Minibinder variants against a Holliday junction endonuclease

The target is a Holliday junction endonuclease from Actinomycetota, or possibly one domain of it.

Target sequence: MTAPYVVGLDLSLTATGVADINGTRTIKCGDLRGCDRFSWIVSDIFGDGTVQAADLVVIEGPAYSRALGAGHHEAAGLWWHIVYRLTAHGVPYAVVPPTSLKKYTTGKGNATKPDMRMALFQRAGLDLRDDNQVDAWWLRAAGLDHLGSPPVELPQGAA

Starting binder sequence: NPPDMTIIVPLPPKSPDDPHIRKFAVEVRRDPDDPKASIAIVYLVVFNKRTGEVTVEKVARLSARELLAWPRAQ

Backbone model:
Amino acid sequence: MTAPYVVGLDLSLTATGVADINGTRTIKCGDLRGCDRFSWIVSDIFGDGTVQAADLVVIEGPAYSRALGAGHHEAAGLWWHIVYRLTAHGVPYAVVPPTSLKKYTTGKGNATKPDMRMALFQRAGLDLRDDNQVDAWWLRAAGLDHLGSPPVELPQGAA
Amino acid sequence: NPPDMTIIVPLPPKSPDDPHIRKFAVEVRRDPDDPKASIAIVYLVVFNKRTGEVTVEKVARLSARELLAWPRAQ
């Protein structure tokens, strides 16, 4: 039985995390800004055609406080552009709120970045040092779980 | 348990002139009777861009195995 092809996306203007069947990576933008940065991120996600073939893309939704904050309109623009591209390519996708992801991974909706990284190490034996890759990994894991191919179970003693 | 999800499955227009924008909205949650399985309720959502009308119709209840196969029937 072939596992579903699921991609997790933790969108960020500076350091987008991607998790897929080949592992995790961070899209780093260096000194790029504005539309050049947009193009760089979009090209990385969609450029080789693999995301277009996904069975499911799981993307983190915005936190409400960030959605209301000044100066975050560029981040919202990236988010909607990625969703628009998924829609245009007919790719199934789901949006997971940050608090729901935190609760899934740690049992607490207010988990910190170190908590999320520790949960990954405890539950999957992976020491990913990049918080964006950690979040992307958990997004993908939630999708896989629902599709009947959950990632490795927690190591004994993880809570 | 993984978070409840709504999976959006976009559908292509039936023709270039079709005023209907269609998608499946698939509500997925853990099966209360089986902690290792999920169940999915599929809704067909149709927005008519000419009239502004929206309809939502439940069209299927799927197991995890059936859900995996669902997008390929499109």

Nothing here is measured experimentally: the structures and the effects on binding are all computational predictions.

The first variant, K36E, reverses the charge of a binder loop residue that has no lasting contact with the target. Predicted affinity is about the same, so the starting design remains the incumbent, the best so far and the base for the next swap. E36 finds no steady partner either, which probably explains why its charge matters so little.

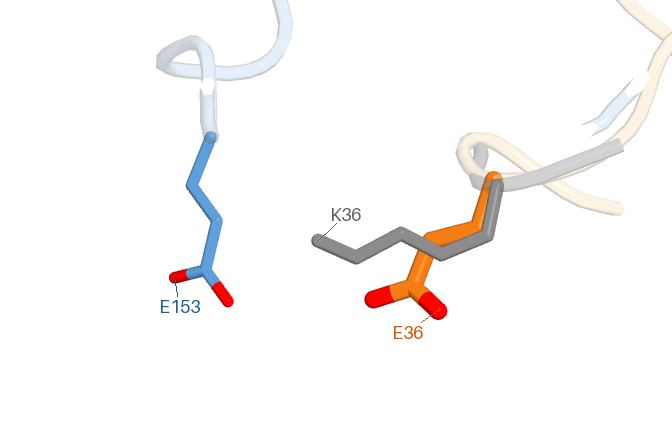
K36E is shown with target E153, with the old side chain in gray, the new one in orange and the target residue in blue. Each close-up shows one of several predicted models, with close polar atoms joined by dashes; the text follows the consensus of the predictions, so the two can differ.

R72Y replaces an arginine in the binder's helix that forms a salt bridge with target D55. The swap leaves predicted affinity essentially unchanged and is not kept. Y72 rests against target P92, and binder L68 picks up target L147, so new nonpolar packing may offset the lost charge pair.

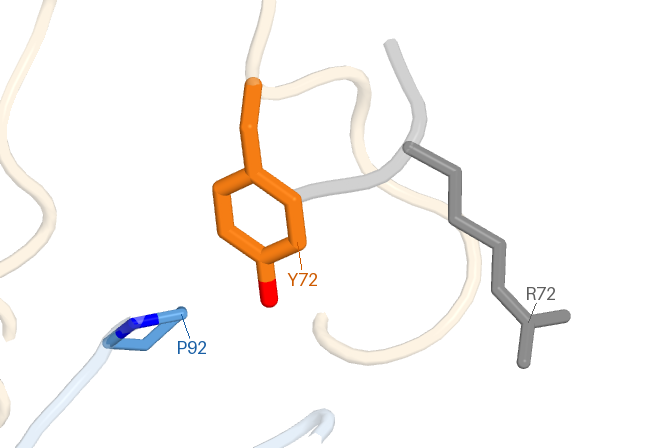
R72Y is shown with target P92, with the old binder laid onto the new pose.

On the binder's second strand, R30K changes the residue that pairs with the negative charge of target D145. Predicted affinity holds level, and the incumbent keeps R30. The lysine preserves the salt bridge and also lies against target H146, while binder R65 reaches target M1. Either long, positive side chain seems to serve in this background.

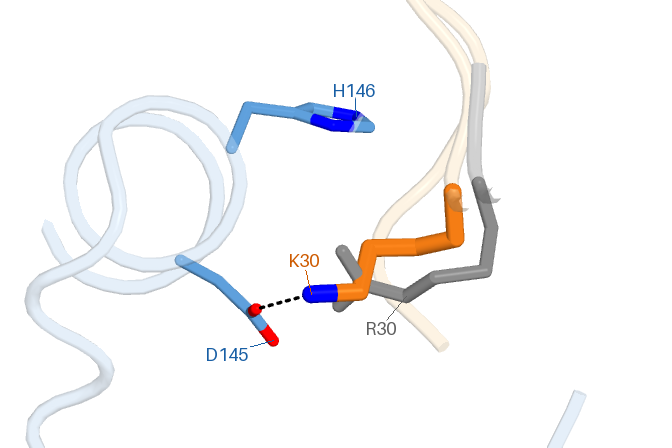
R30K is shown with target D145 and H146.

P2I alters the binder's N-terminal loop, where the proline nestles against target Y104, A142, D145 and H146. Predicted affinity is far lower, and the swap is dropped. I2 touches only D145 and H146. Binder P3 trades packing on target V96 for H146, and binder P10 gains target V91, but the salt bridge from binder R30 to D145 and the hydrogen bond from binder S38 to H146 both disappear. Proline's rigid ring may hold the terminus in a shape that supports these neighboring interactions.

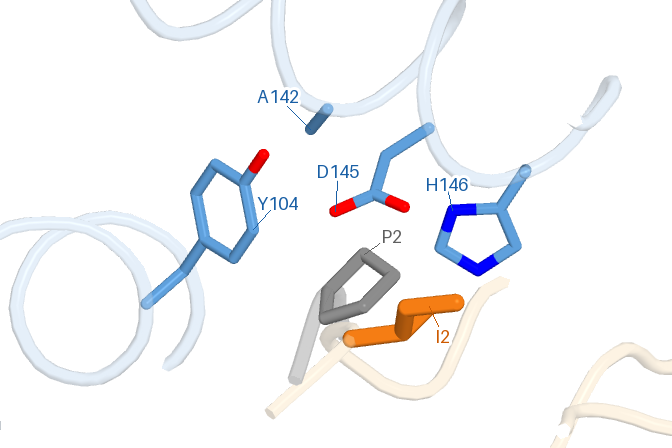
P2I is shown with target Y104, A142, D145 and H146.

R29K exchanges one positive residue for another at a second-strand position that only grazes target H146. There is no appreciable change in predicted affinity, and the incumbent stands. K29 grazes the same histidine, consistent with a minor role at the interface.

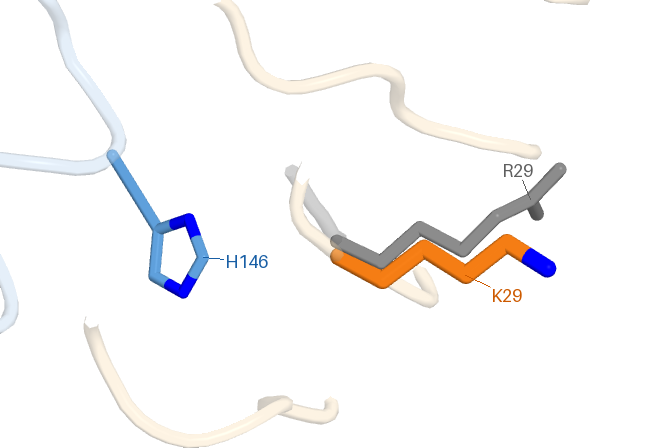
R29K is shown with target H146.

S63P puts a proline in the binder's fourth strand, just before the helix, where the serine makes no regular contact with the target. Predicted affinity is higher, and this variant becomes the incumbent. P63 also stays off the target, so contacts do not explain the gain. One possibility is that proline restricts the backbone where the helix begins.

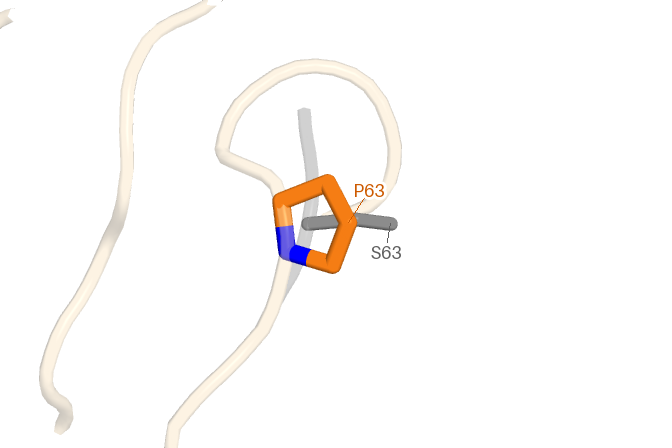
S63P is shown with no target residue close enough to draw.

I41T places a smaller, polar side chain in the binder's third strand, at a site that does not engage the target. Against the S63P incumbent, predicted affinity is much the same, and I41 stays. T41 makes no steady contact either. Both residues are beta-branched and suit strands, which may be why the exchange is tolerated.

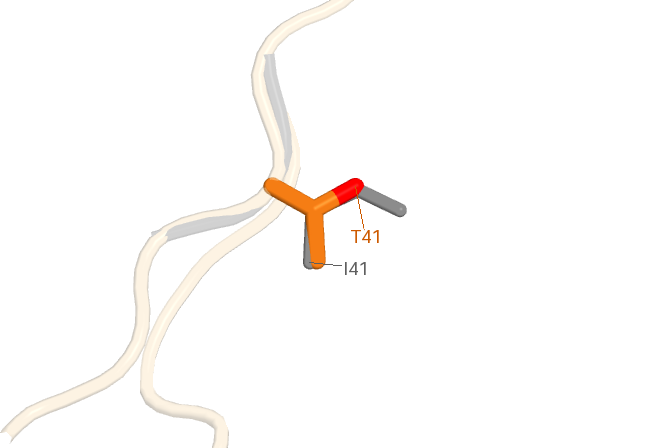
I41T is shown without target residues, as none is near enough.

D33N removes a negative charge from a binder loop residue with no stable partner on the target. Predicted affinity hardly moves, so the swap is set aside. The similarly sized asparagine is also unengaged, suggesting that this charge contributes little.

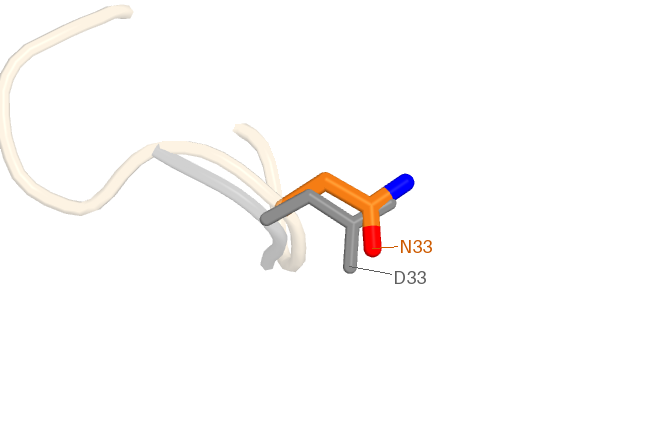
D33N is shown with no target residue in drawing range.

I8T/A64L changes two sites. Binder I8, in the first strand, shares a backbone hydrogen bond with target Y93 and packs against it, while A64 in the binder's helix just brushes target H146 and L147. The pair has lower predicted affinity and is discarded. T8 retains both interactions with Y93, and L64 now packs against H146 and L147. Binder S38 gains a hydrogen bond to the H146 backbone, and binder L68 trades target P4 for L147. Threonine may be a poorer partner for the aromatic ring, or leucine may nudge the helix aside, but neither swap is tested alone.

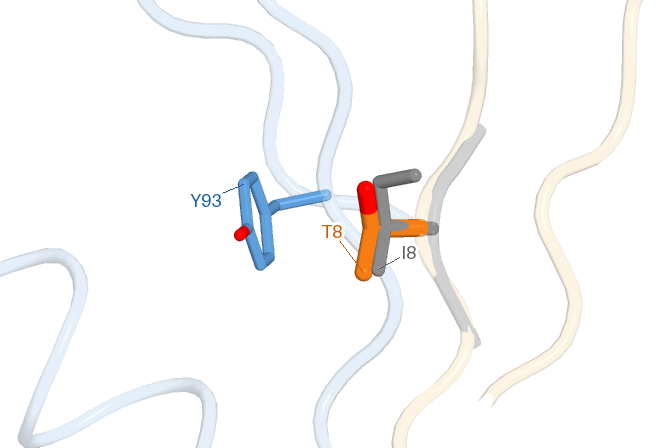
I8T is shown with target Y93.

A25R/P71V combines a swap in the binder's second strand with one in its helix. Neither old residue holds a steady contact with the target in the incumbent. Predicted affinity comes out higher, and both swaps are carried forward with S63P. The new side chains also lack steady contacts, but binder M5 gains target G143 and binder P10 gains target V91. The benefit may come indirectly, through better seating of the first strand, and cannot be assigned to either swap.

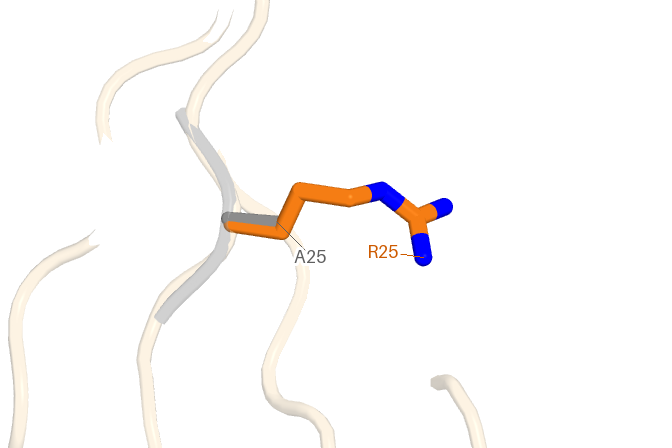
A25R is shown with no target residue near enough to include.

A37G removes the methyl group of a binder loop residue that has no persistent target contact. The result is lower predicted affinity, so A37 stays. G37 makes no steady contact itself, yet binder P2 loses target Y104 and A142, and binder M5 loses target G143. Meanwhile binder P3 gains target A142 and H146, and binder L67 gains target L147. Glycine may loosen the loop next to binder S38, a partner of H146, and so disturb the fit.

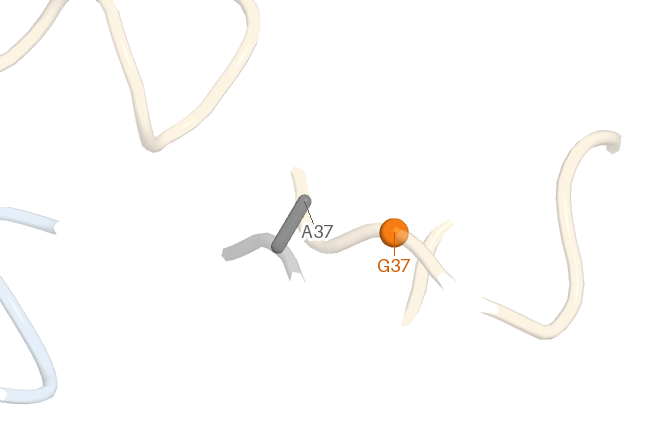
A37G is shown with the target too distant to draw.

I41T is tried again, now on the incumbent carrying A25R/S63P/P71V, where I41 still sits off the interface. This time predicted affinity is higher, and the swap is kept. T41 has no steady target contact, but the first strand engages more fully: binder T6 forms a backbone hydrogen bond with target V95, and binder I7 meets target A94. Binder R30 also settles against target H146, while binder P2 lets go of target Y104, A142 and D145. Longer strand pairing plausibly outweighs the lost terminal packing. Since the same swap was neutral earlier, its benefit appears to depend on A25R, P71V or both.

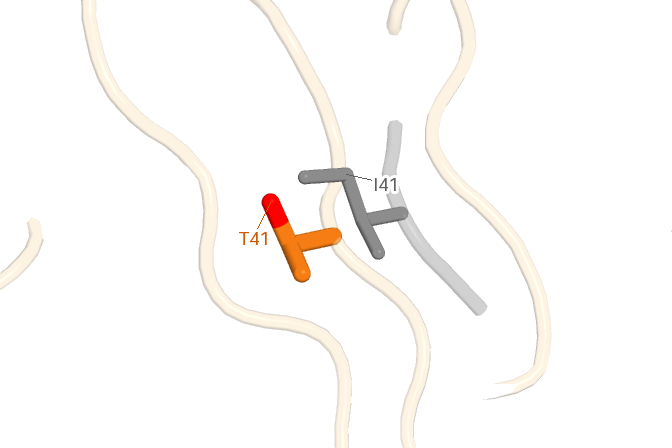
I41T is shown with no target residue close enough to appear.

R30S shortens a binder side chain that now forms the salt bridge with target D145 and lies along target H146, L154 and A159. Predicted affinity is lower with serine, and the incumbent is retained. S30 only skims H146. The bond from binder T6 to target V95 is lost, as is the packing of binder I7 on target A94 and binder L68 on target L147, while binder P2 returns to target Y104, A142 and D145. Together with the neutral R30K, this suggests that the position needs reach and positive charge, both of which serine lacks.

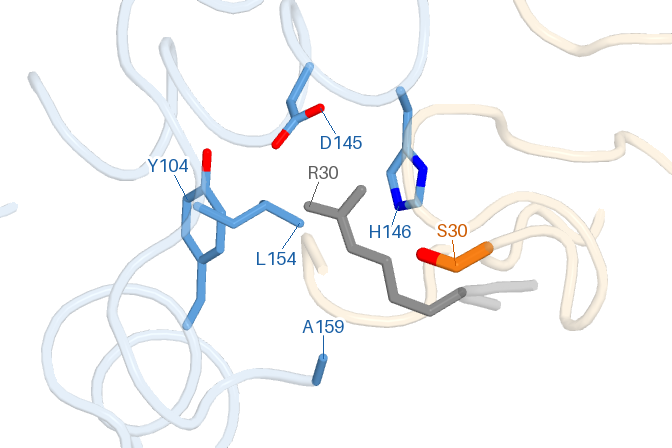
R30S is shown with target Y104, D145, H146, L154 and A159.

V9F/E66N enlarges a first-strand valine that rests on target P92 and neutralizes a glutamate in the binder's helix that has no steady partner on the target. Together the swaps give lower predicted affinity, and neither is kept. F9 still touches P92, but binder T6, I7 and P10 lose target V95, A94 and V91, respectively. Binder P2 again regains target Y104, A142 and D145. The bulky ring may keep the strand from lying flush, although an effect of E66N cannot be excluded.

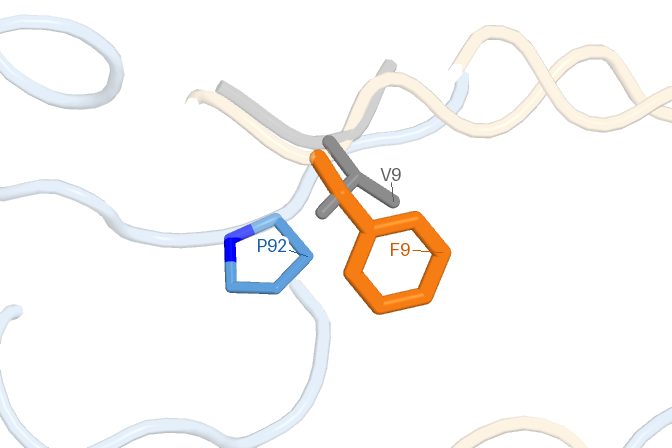
V9F is shown with target P92.

D4E lengthens an acidic residue in the binder's first strand that lightly touches target V96, P97, S100 and H146. Predicted affinity is comparable to the incumbent's, and D4 stays. E4 packs against H146 while binder M5 loses target A94, changes that may roughly cancel.

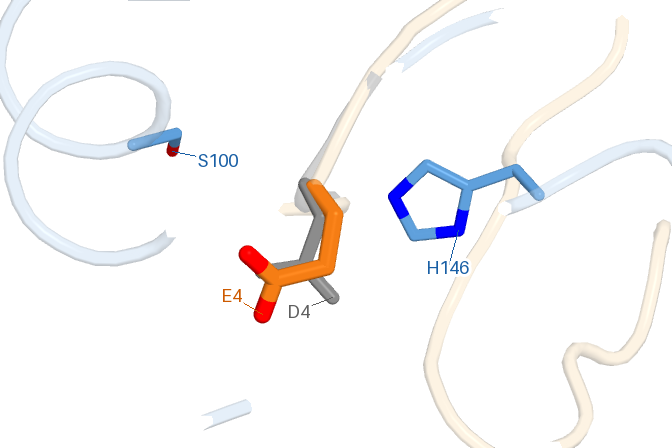
D4E is shown with target S100 and H146.

D33N is repeated on the current incumbent, whose loop aspartate still has no lasting target contact. Once more predicted affinity is effectively unchanged, and the swap is not adopted. N33 remains unengaged, so this charge seems dispensable in both backgrounds.

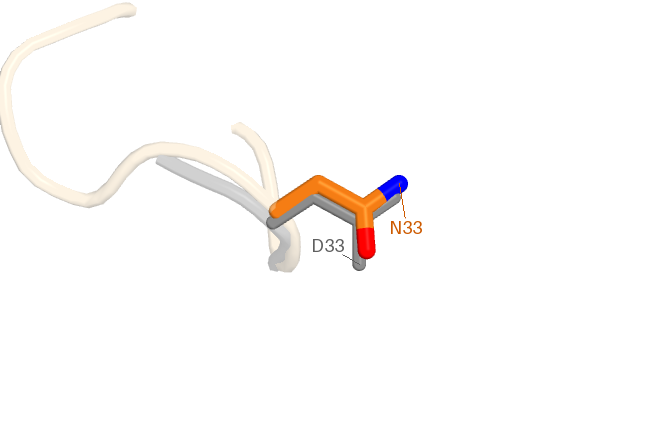
D33N is shown with no target residue near enough to draw.

The best design overall is A25R/I41T/S63P/P71V, with far higher predicted affinity than the start and a confidently modelled interface.

Final binder sequence: NPPDMTIIVPLPPKSPDDPHIRKFRVEVRRDPDDPKASIATVYLVVFNKRTGEVTVEKVARLPARELLAWVRAQ

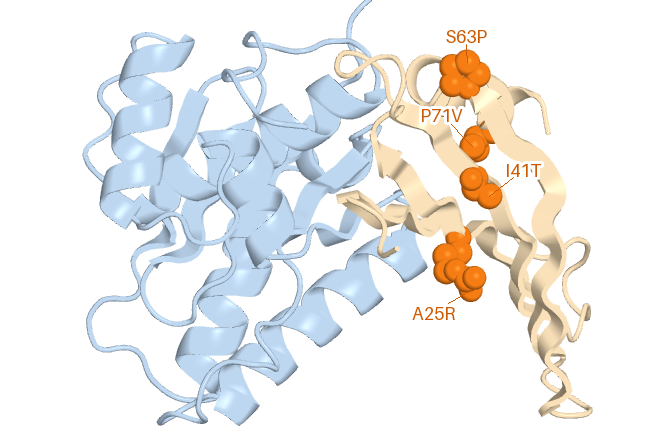
The whole final complex is shown with the target in pale blue, the binder in pale orange and the side chains that differ from the start as orange spheres.

The predictions favor a binder whose first strand pairs with the target's strand, through backbone hydrogen bonds from binder T6 to target V95 and from binder I8 to target Y93. Moderately sized nonpolar side chains line this pairing: binder M5 against target A94, V96, G143 and H146, binder I7 against target L56 and A94, binder I8 against target Y93, binder V9 against target P92, and binder P10 against target T87, G90 and V91.

Beside the strand, the predictions favor a long, positive residue at binder position 30 for target D145, with nonpolar binder V28 and the hydrogen-bonding binder S38 meeting target H146. In the helix, binder L68 covers target P4, D55 and L147, and binder R72 pairs with D55, although tyrosine is tolerated there in the starting design. None of the retained swaps steadily touches the target, so the predicted gains probably come from how the scaffold presents these residues.

The predictions argue against serine at binder position 30, glycine at 37 and, at least in the starting pose, isoleucine at 2. They also disfavor I8T/A64L and V9F/E66N as pairs. Once the longer strand pairing has formed, preserving it appears to matter more for predicted affinity than recovering the contacts of binder P2.